Mutating a minibinder against ribonuclease P protein

The target is the ribonuclease P protein component from Alphaproteobacteria.

Target sequence: MDRLRQRADFVAAASGPRMASPAFVVQSRPRDDAGPVRVGFTVTKKVGTATERNRVRRRLRELVKRLDVISMRPHHDYVIVGRRAALDRGFETMFNDLRSALSRLERQTPRQPSDPKPHANSRTRSSE

Starting binder sequence: MNMEKAFKLGLKYVDLIFNAASDKKMYKTSKKIFKYASKLPNGKEIIKKFKKYQKKLLDDDEAEAILDLFAVINMINEELEEYLKSQ

Co-folded model of the target and the binder:
Amino acid sequence: MDRLRQRADFVAAASGPRMASPAFVVQSRPRDDAGPVRVGFTVTKKVGTATERNRVRRRLRELVKRLDVISMRPHHDYVIVGRRAALDRGFETMFNDLRSALSRLERQTPRQPSDPKPHANSRTRSSE
Amino acid sequence: MNMEKAFKLGLKYVDLIFNAASDKKMYKTSKKIFKYASKLPNGKEIIKKFKKYQKKLLDDDEAEAILDLFAVINMINEELEEYLKSQ
């Protein structure tokens, strides 16, 4: 997975489908290239202090790092917006929330012929 | 030229959000966006939506509001590109 870094790419991704959970909102958008999954993380000032916002970013990055790469569609950009609840919501609870949100996003996004089948791949990716 | 500034300022506004800039700096930048966006054919609606989501960013709806605000900034770019094509 690559990191989404360009402000214009965050702006462009905002027109895609989204799924909310207590600790974050996830939005995805397909790209017209063959590149890898890219993930961008952001929080607003209303989340808290600079230290608290950095903690939220760190916790969200760790969730995605632990994901099986097959949990996300290739050739897509994902934006994850942190909420204040991400400061102290249990890590396993947030991980399950993220998997559920990604599964629901996948159902909203029409499958392309080149896309891998998520359920077949998820069975084989339970380890690091 | 002046209309292109609205989108560039929109990208600057996104950067300020990512860097958690002060409310004063955010406000000053948004005023400049309004100045230049008002010159777009659909500028009144773009500014109305921008203000709506900016207000939501101050309330407890910030996660959804930030995504909606990014989408409005993208609308500015789409409007400018259409305008420039018609020149």
């Amino acid at each position: 997975m690559d990191r989404l870094r360009q402000r214009a790419d965050f702006v462009a991704a905002a027109s895609g489908p989204r799924m909310a959970s207590p600790a974050f909102v996830v939005q995805s958008r397909p790209r017209d290239d063959a590149g890898p999954v890219r993930v961008g993380f952001t929080v607003t000032k209303k989340v808290g202090t600079a230290t608290e916002r950095n903690r939220v970013r760190r916790r969200l990055r760790e969730l995605v790092k632990r994901l099986d790469v097959i949990s996300m569609r290739p050739h897509h950009d994902y934006v994850i917006v942190g909420r204040r609840a991400a400061l102290d919501r249990g890590f396993e609870t947030m991980f399950n929330d993220l998997r559920s949100a990604l599964s629901r996003l996948e159902r909203q996004t029409p499958r392309q012929p080149s896309d891998p089948k998520p359920h077949a791949n998820s069975r084989t990716r339970s380890s690091e | 030229m002046n209309m292109e500034k609205a989108f560039k300022l929109g990208l600057k506004y996104v950067d300020l959000i990512f860097n958690a800039a002060s409310d004063k700096k955010m406000y000053k930048t948004s005023k400049k966006i309004f100045k230049y966006a008002s010159k777009l054919p659909n500028g009144k609606e773009i500014i109305k939506k921008f203000k709506k989501y900016q207000k939501k960013l101050l309330d407890d709806d910030e996660a959804e509001a930030i995504l909606d605000l990014f989408a409005v900034i993208n609308m500015i770019n789409e409007e400018l590109e259409e305008y420039l094509k018609s020149q």

All structures and binding changes described here are computed predictions rather than measurements.

The first mutant changes the binder's Glu62 to Phe and Ala71 to Leu, and is predicted to bind far more weakly than the start. Glu62, in a loop, originally rests against target Thr44 and Lys46, while Ala71 in helix 4 meets target Ala14. Losing an acid beside a lysine could hurt, as could crowding a small contact. Neither mutation is kept.

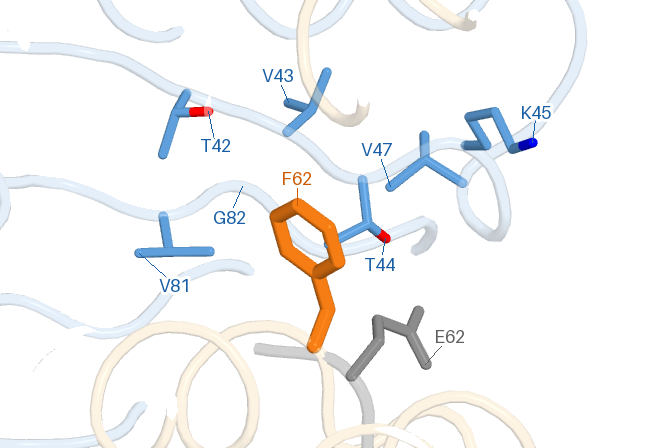
Glu62 to Phe, overlaid on the earlier pose near target Thr44 and Lys45, with the old side chain gray, the new one orange and target residues blue. Only one of the repeated predictions is pictured each time, with dashes for its possible hydrogen bonds; a bond that most other predictions lack is treated as absent in the text.

Changing Glu62 to Arg and Phe70 to Val is predicted to destabilize the complex greatly, so the start stands. Arginine brings positive charge toward target Lys46, and valine probably cannot cover target Phe10 and Val11 as the ring on helix 4 does. The mutant cannot be placed reliably on the target, so these inferences rest on the old contacts.

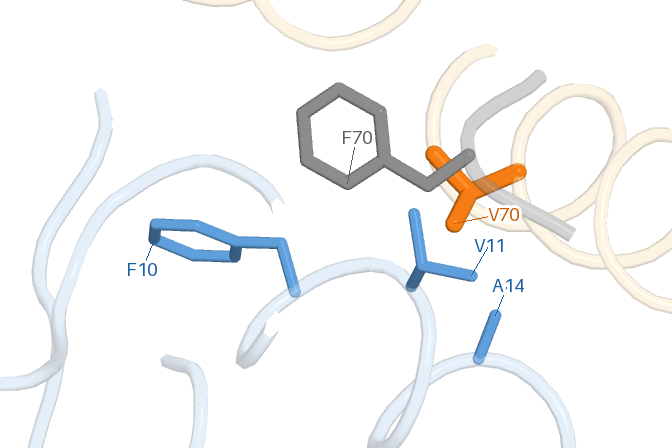
Phe70 to Val, with target Phe10, Val11 and Ala14.

With Asp61 to Gly and Glu64 to Asp, the binder is predicted to bind more tightly. Loop residue 61 goes from having no steady partner to grazing target Lys46. In helix 4, the shorter acid at 64 trades target Arg18 and Val25 for a salt bridge with Arg83. Binder Asp23 gains a bridge to target Lys46, though a few other contacts disappear. Glycine may let the loop relax, but its effect is not isolated. This becomes the best design so far.

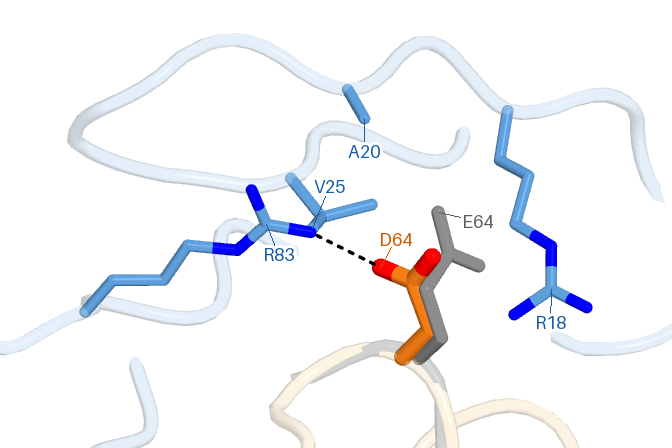
Glu64 to Asp, with target Arg18, Val25 and Arg83.

Ala63 to Ile with Asn74 to Tyr is predicted to bind much more weakly and is dropped. Both sites lie in helix 4, where Ala63 brushes target Thr44, Val81 and Gly82, and Asn74 lies against target Val11. No dependable complex emerges, perhaps because one or both larger side chains lack room.

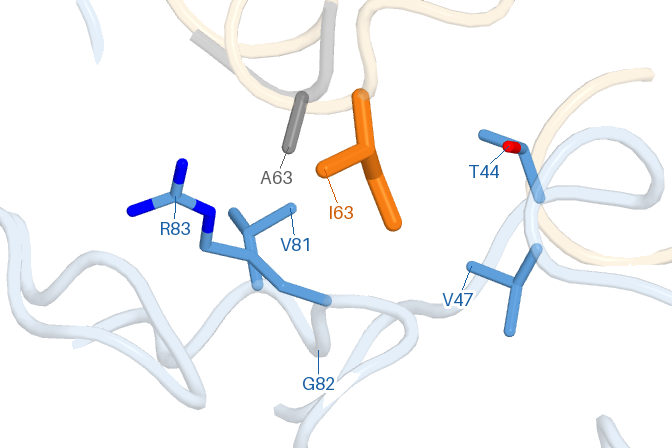
Ala63 to Ile, with target Thr44, Val81 and Gly82.

Next come Leu67 to Glu and Phe70 to Met, which are predicted to destabilize the complex severely. Leu67, in helix 4, nestles among target Arg18, Val25, Gln27 and Val81. Burying a charge against two valines is likely costly, and methionine lacks the flat ring that meets target Phe10 and Val11. Both original residues stay.

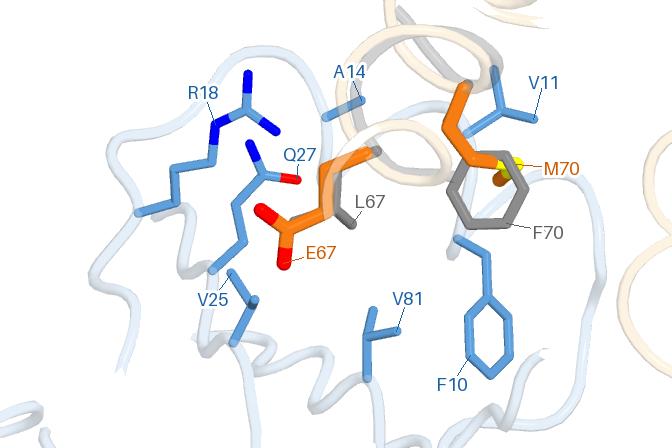
Leu67 to Glu and Phe70 to Met, overlaid on the earlier pose near target Phe10, Val11, Val25 and Val81.

A mutant carrying Leu57 to Ile and Leu67 to Lys is predicted to bind far more weakly and is set aside. Leu57 in helix 3 normally touches target Thr44, and the new contacts are uncertain. Both charges at 67 have now accompanied large losses, suggesting that this site needs a hydrophobic residue, although neither is tested alone.

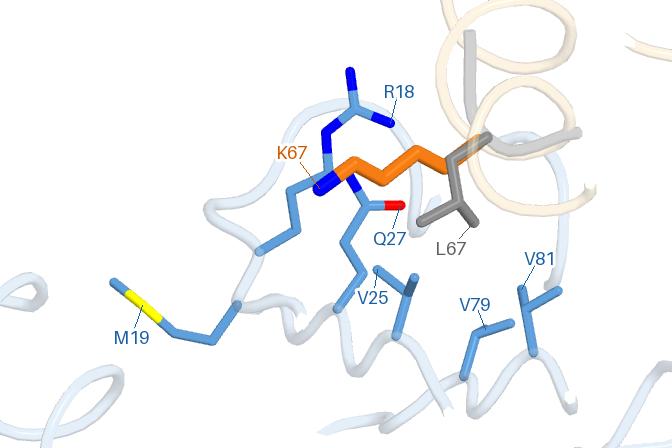
Leu67 to Lys, overlaid on the earlier pose near target Arg18, Val25, Gln27 and Val81.

Asp23 to Glu and Leu57 to Trp together are predicted to destabilize the complex sharply. In the best design so far, Asp23 in helix 2 pairs with target Lys45 and Lys46. Glutamate keeps the charge but changes its reach, and tryptophan may be too bulky beside target Thr44. Neither is carried forward.

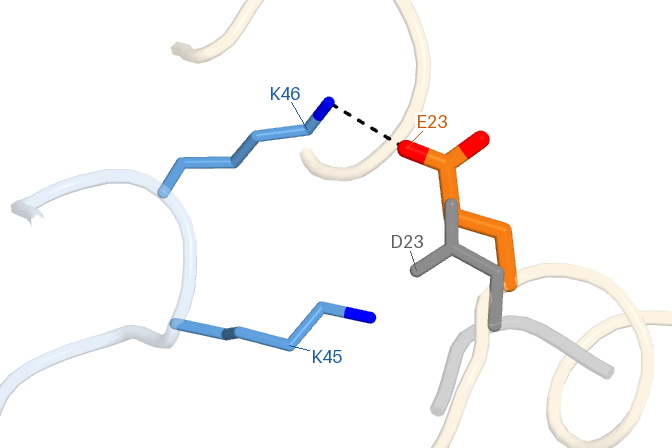
Asp23 to Glu, with target Lys45 and Lys46.

After Ala20 to Gly and Leu58 to Phe, the binder is predicted to bind much more weakly, and both are discarded. Loop residue Ala20 only skims target Lys45 and Arg53, while Leu58 in helix 3 makes a backbone hydrogen bond to target Lys46. These contacts do not readily explain so large a loss.

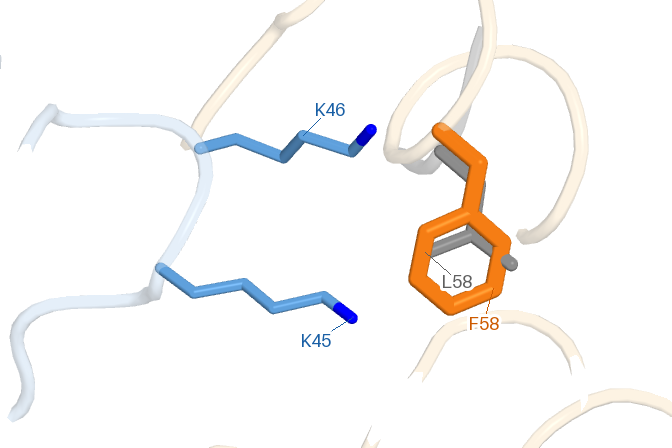
Leu58 to Phe, with target Lys45 and Lys46.

Pairing Ala20 to Gly with Gly61 to Asp is predicted to destabilize the complex. Position 20 keeps its light contacts. Asp61 forms a salt bridge with target Arg83, while binder Asp64 switches from that arginine to target Arg18, and binder Asp23 loses target Lys46. A new salt bridge may therefore merely displace another. The best design so far is unchanged.

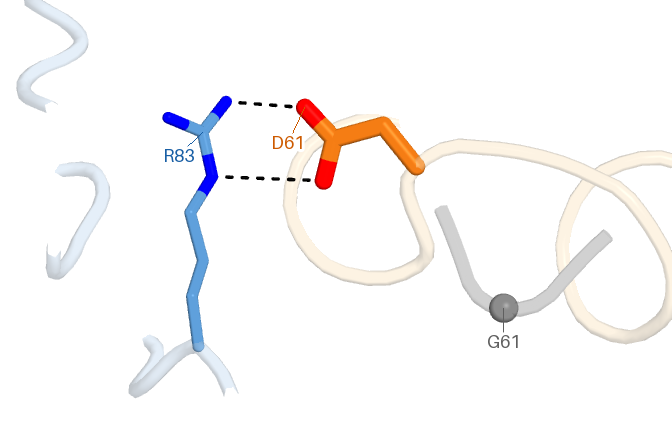
Gly61 to Asp near target Arg83, with the old binder overlaid on the new pose.

Val14 to Ile with Asn74 to Lys is predicted to bind more weakly, though with some doubt. Either side chain at 14, in helix 1, lies against target Arg7. Lys74 keeps target Val11 and adds hydrogen bonds to Ser15 and the backbone of Ala12. However, binder Leu11, Phe18 and Ile73 lose packing against target Ala8, Thr42 and Val11, respectively, which may outweigh those bonds. The pair is not adopted.

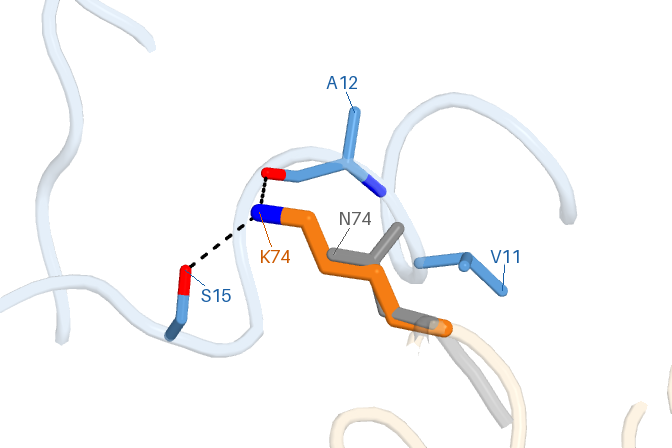
Asn74 to Lys, with target Val11, Ala12 and Ser15.

Changing Ile66 to Val and Phe70 to Met is predicted to destabilize the complex greatly. Ile66 in helix 4 spans target Thr42, Thr44 and Val81, and valine may leave a gap there. The mutant has no trustworthy bound arrangement and is dropped. Every replacement of Phe70 has accompanied a large loss, hinting that its ring matters.

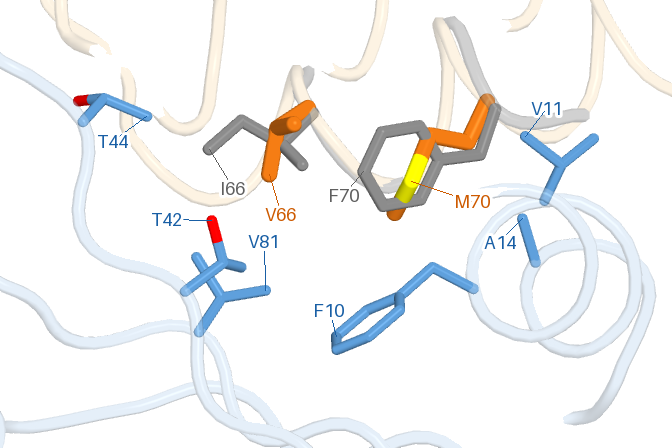
Ile66 to Val and Phe70 to Met, with target Phe10, Val11, Thr42, Thr44 and Val81.

With Ala20 to Lys and Asp68 to Val, the binder is predicted to bind far more weakly. Lysine adds positive charge near target Lys45 and Arg53, while valine removes a salt bridge from helix 4 to target Arg18. Both plausibly worsen the match to this basic surface, and neither is kept.

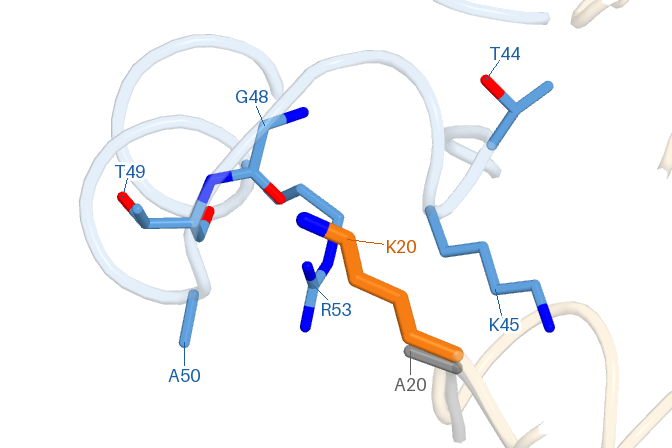
Ala20 to Lys, overlaid on the earlier pose near target Lys45 and Arg53.

In helix 1, Ile17 to Trp and Phe18 to Glu are predicted to destabilize the complex severely. Ile17 lightly touches target Thr42 and Val43, where tryptophan may not fit. Phe18 sits against target Arg7, Phe10 and Thr42, and an acid probably cannot replace that packing, even beside an arginine. This mutant is also set aside.

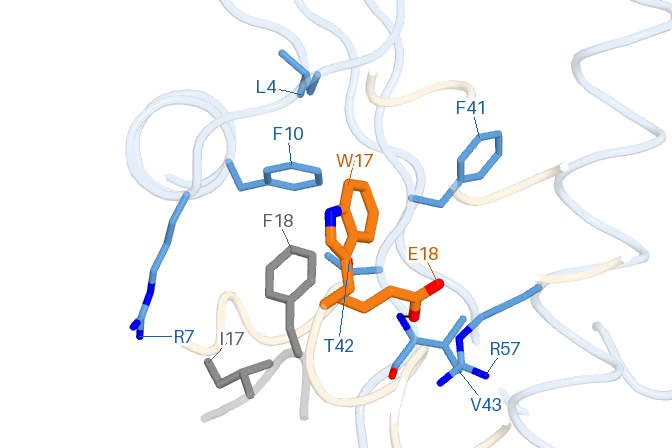
Ile17 to Trp and Phe18 to Glu, with target Arg7, Phe10, Thr42 and Val43.

Gly61 to Asp with Asp68 to Asn is predicted to bind much more weakly and is not retained. This time Asp61 finds no steady partner, and Asn68 reduces the salt bridge with target Arg18 to a hydrogen bond. Binder Asp23 and Asp64 also lose their bridges to target Lys46 and Arg83. Both mutants that neutralize position 68 fare very poorly, suggesting that its charge matters.

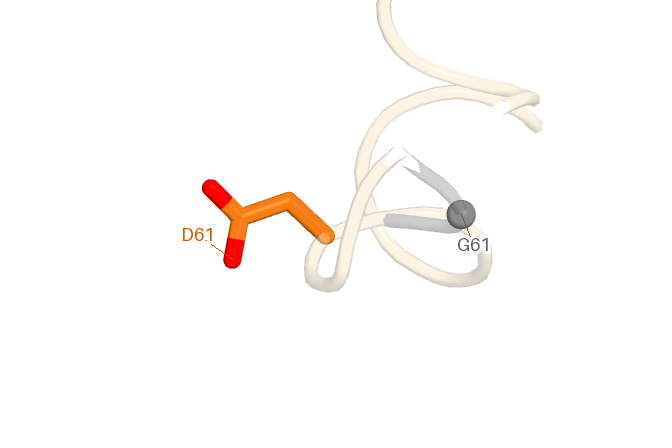
Gly61 to Asp, with the old binder overlaid on the new pose and no target residue near enough to draw.

Phe7 to Tyr and Asn74 to Lys are together predicted to stabilize the complex. In helix 1, Tyr7 keeps a glancing contact with target Val11 and adds one with Ala8. Lys74 lies against target Val11, Ala12 and Ser15 and hydrogen-bonds to the latter two, despite the like charge of target Arg29 nearby. The packing lost when Lys74 came with Ile14 survives here, so the accompanying mutation appears to matter. This becomes the best design so far.

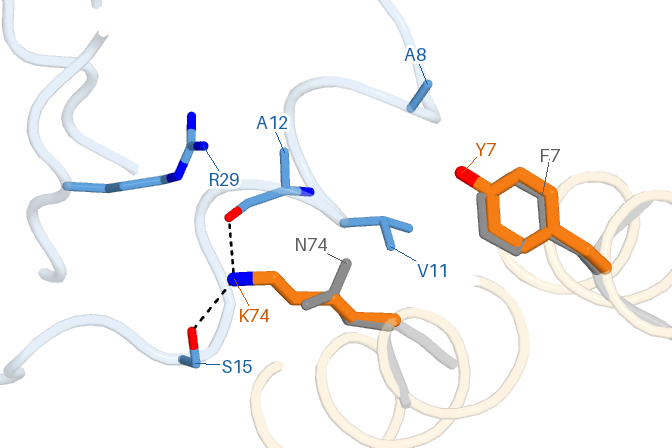
Phe7 to Tyr and Asn74 to Lys, with target Ala8, Val11, Ala12, Ser15 and Arg29.

Adding Leu57 to Ile and Asp64 to Glu gives a mutant predicted to bind more tightly still. Ile57 gives up target Thr44 and just reaches Lys46. Glu64 bridges both target Arg18 and Arg83, makes a backbone hydrogen bond to Arg18 and rests on Val25. Binder Ala63 also settles against target Val81 and Arg83, while binder Asp23 loses target Lys46 and binder Ile66 loses target Thr42. The longer acid plausibly explains the gain, though it is not isolated. Since Ile57 is tolerated here, Lys67 probably caused their earlier joint loss. Ile57 and Glu64 are both kept.

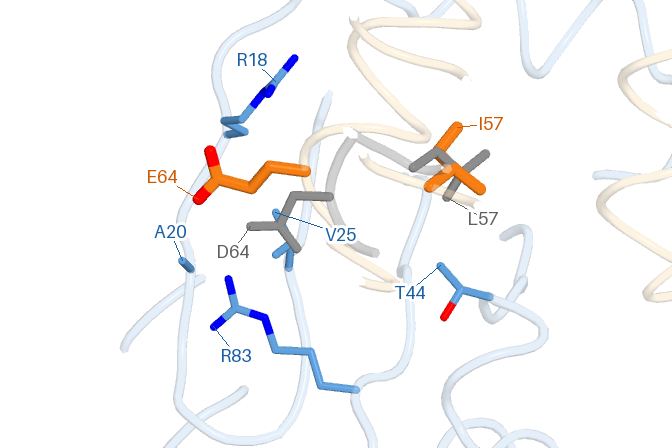
Leu57 to Ile and Asp64 to Glu, with target Arg18, Val25, Thr44 and Arg83.

That mutant is the best overall and is predicted to bind far more tightly than the start. It carries Phe7 to Tyr, Leu57 to Ile, Asp61 to Gly and Asn74 to Lys, with position 64 back at its original glutamate.

Final binder sequence: MNMEKAYKLGLKYVDLIFNAASDKKMYKTSKKIFKYASKLPNGKEIIKKFKKYQKKILDDGEAEAILDLFAVIKMINEELEEYLKSQ

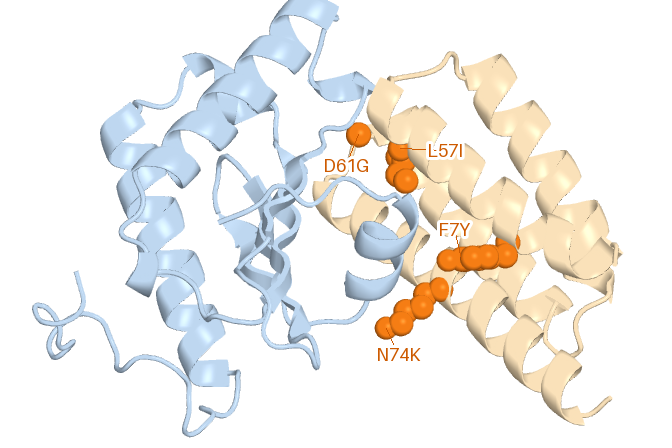
The whole final complex, with the target pale blue, the binder pale orange and side chains that differ from the start as orange spheres.

Against this target, the predictions favor a hydrophobic center bordered by acids, although paired mutations leave individual contributions uncertain. In helix 1, Leu11, Val14, Asp15 and an aromatic Phe18 gather around target Arg7. In helix 4, Ile66 meets target Thr44, Leu67 covers the strand surface around target Val25 and Val81, and Phe70 lies against target Phe10. Among the acids, Asp23 pairs with target Lys45, Asp68 with target Arg18, and Glu64 reaches both Arg18 and Arg83.

The favored designs keep small residues at binder positions 20, 61, 63 and 71, and accept a hydrogen-bonding lysine at 74 alongside Tyr7. The predictions argue against putting a charge at 67, removing the rings at 18 or 70, neutralizing 68, or adding positive charge at 20 or 62, beside the target's lysines.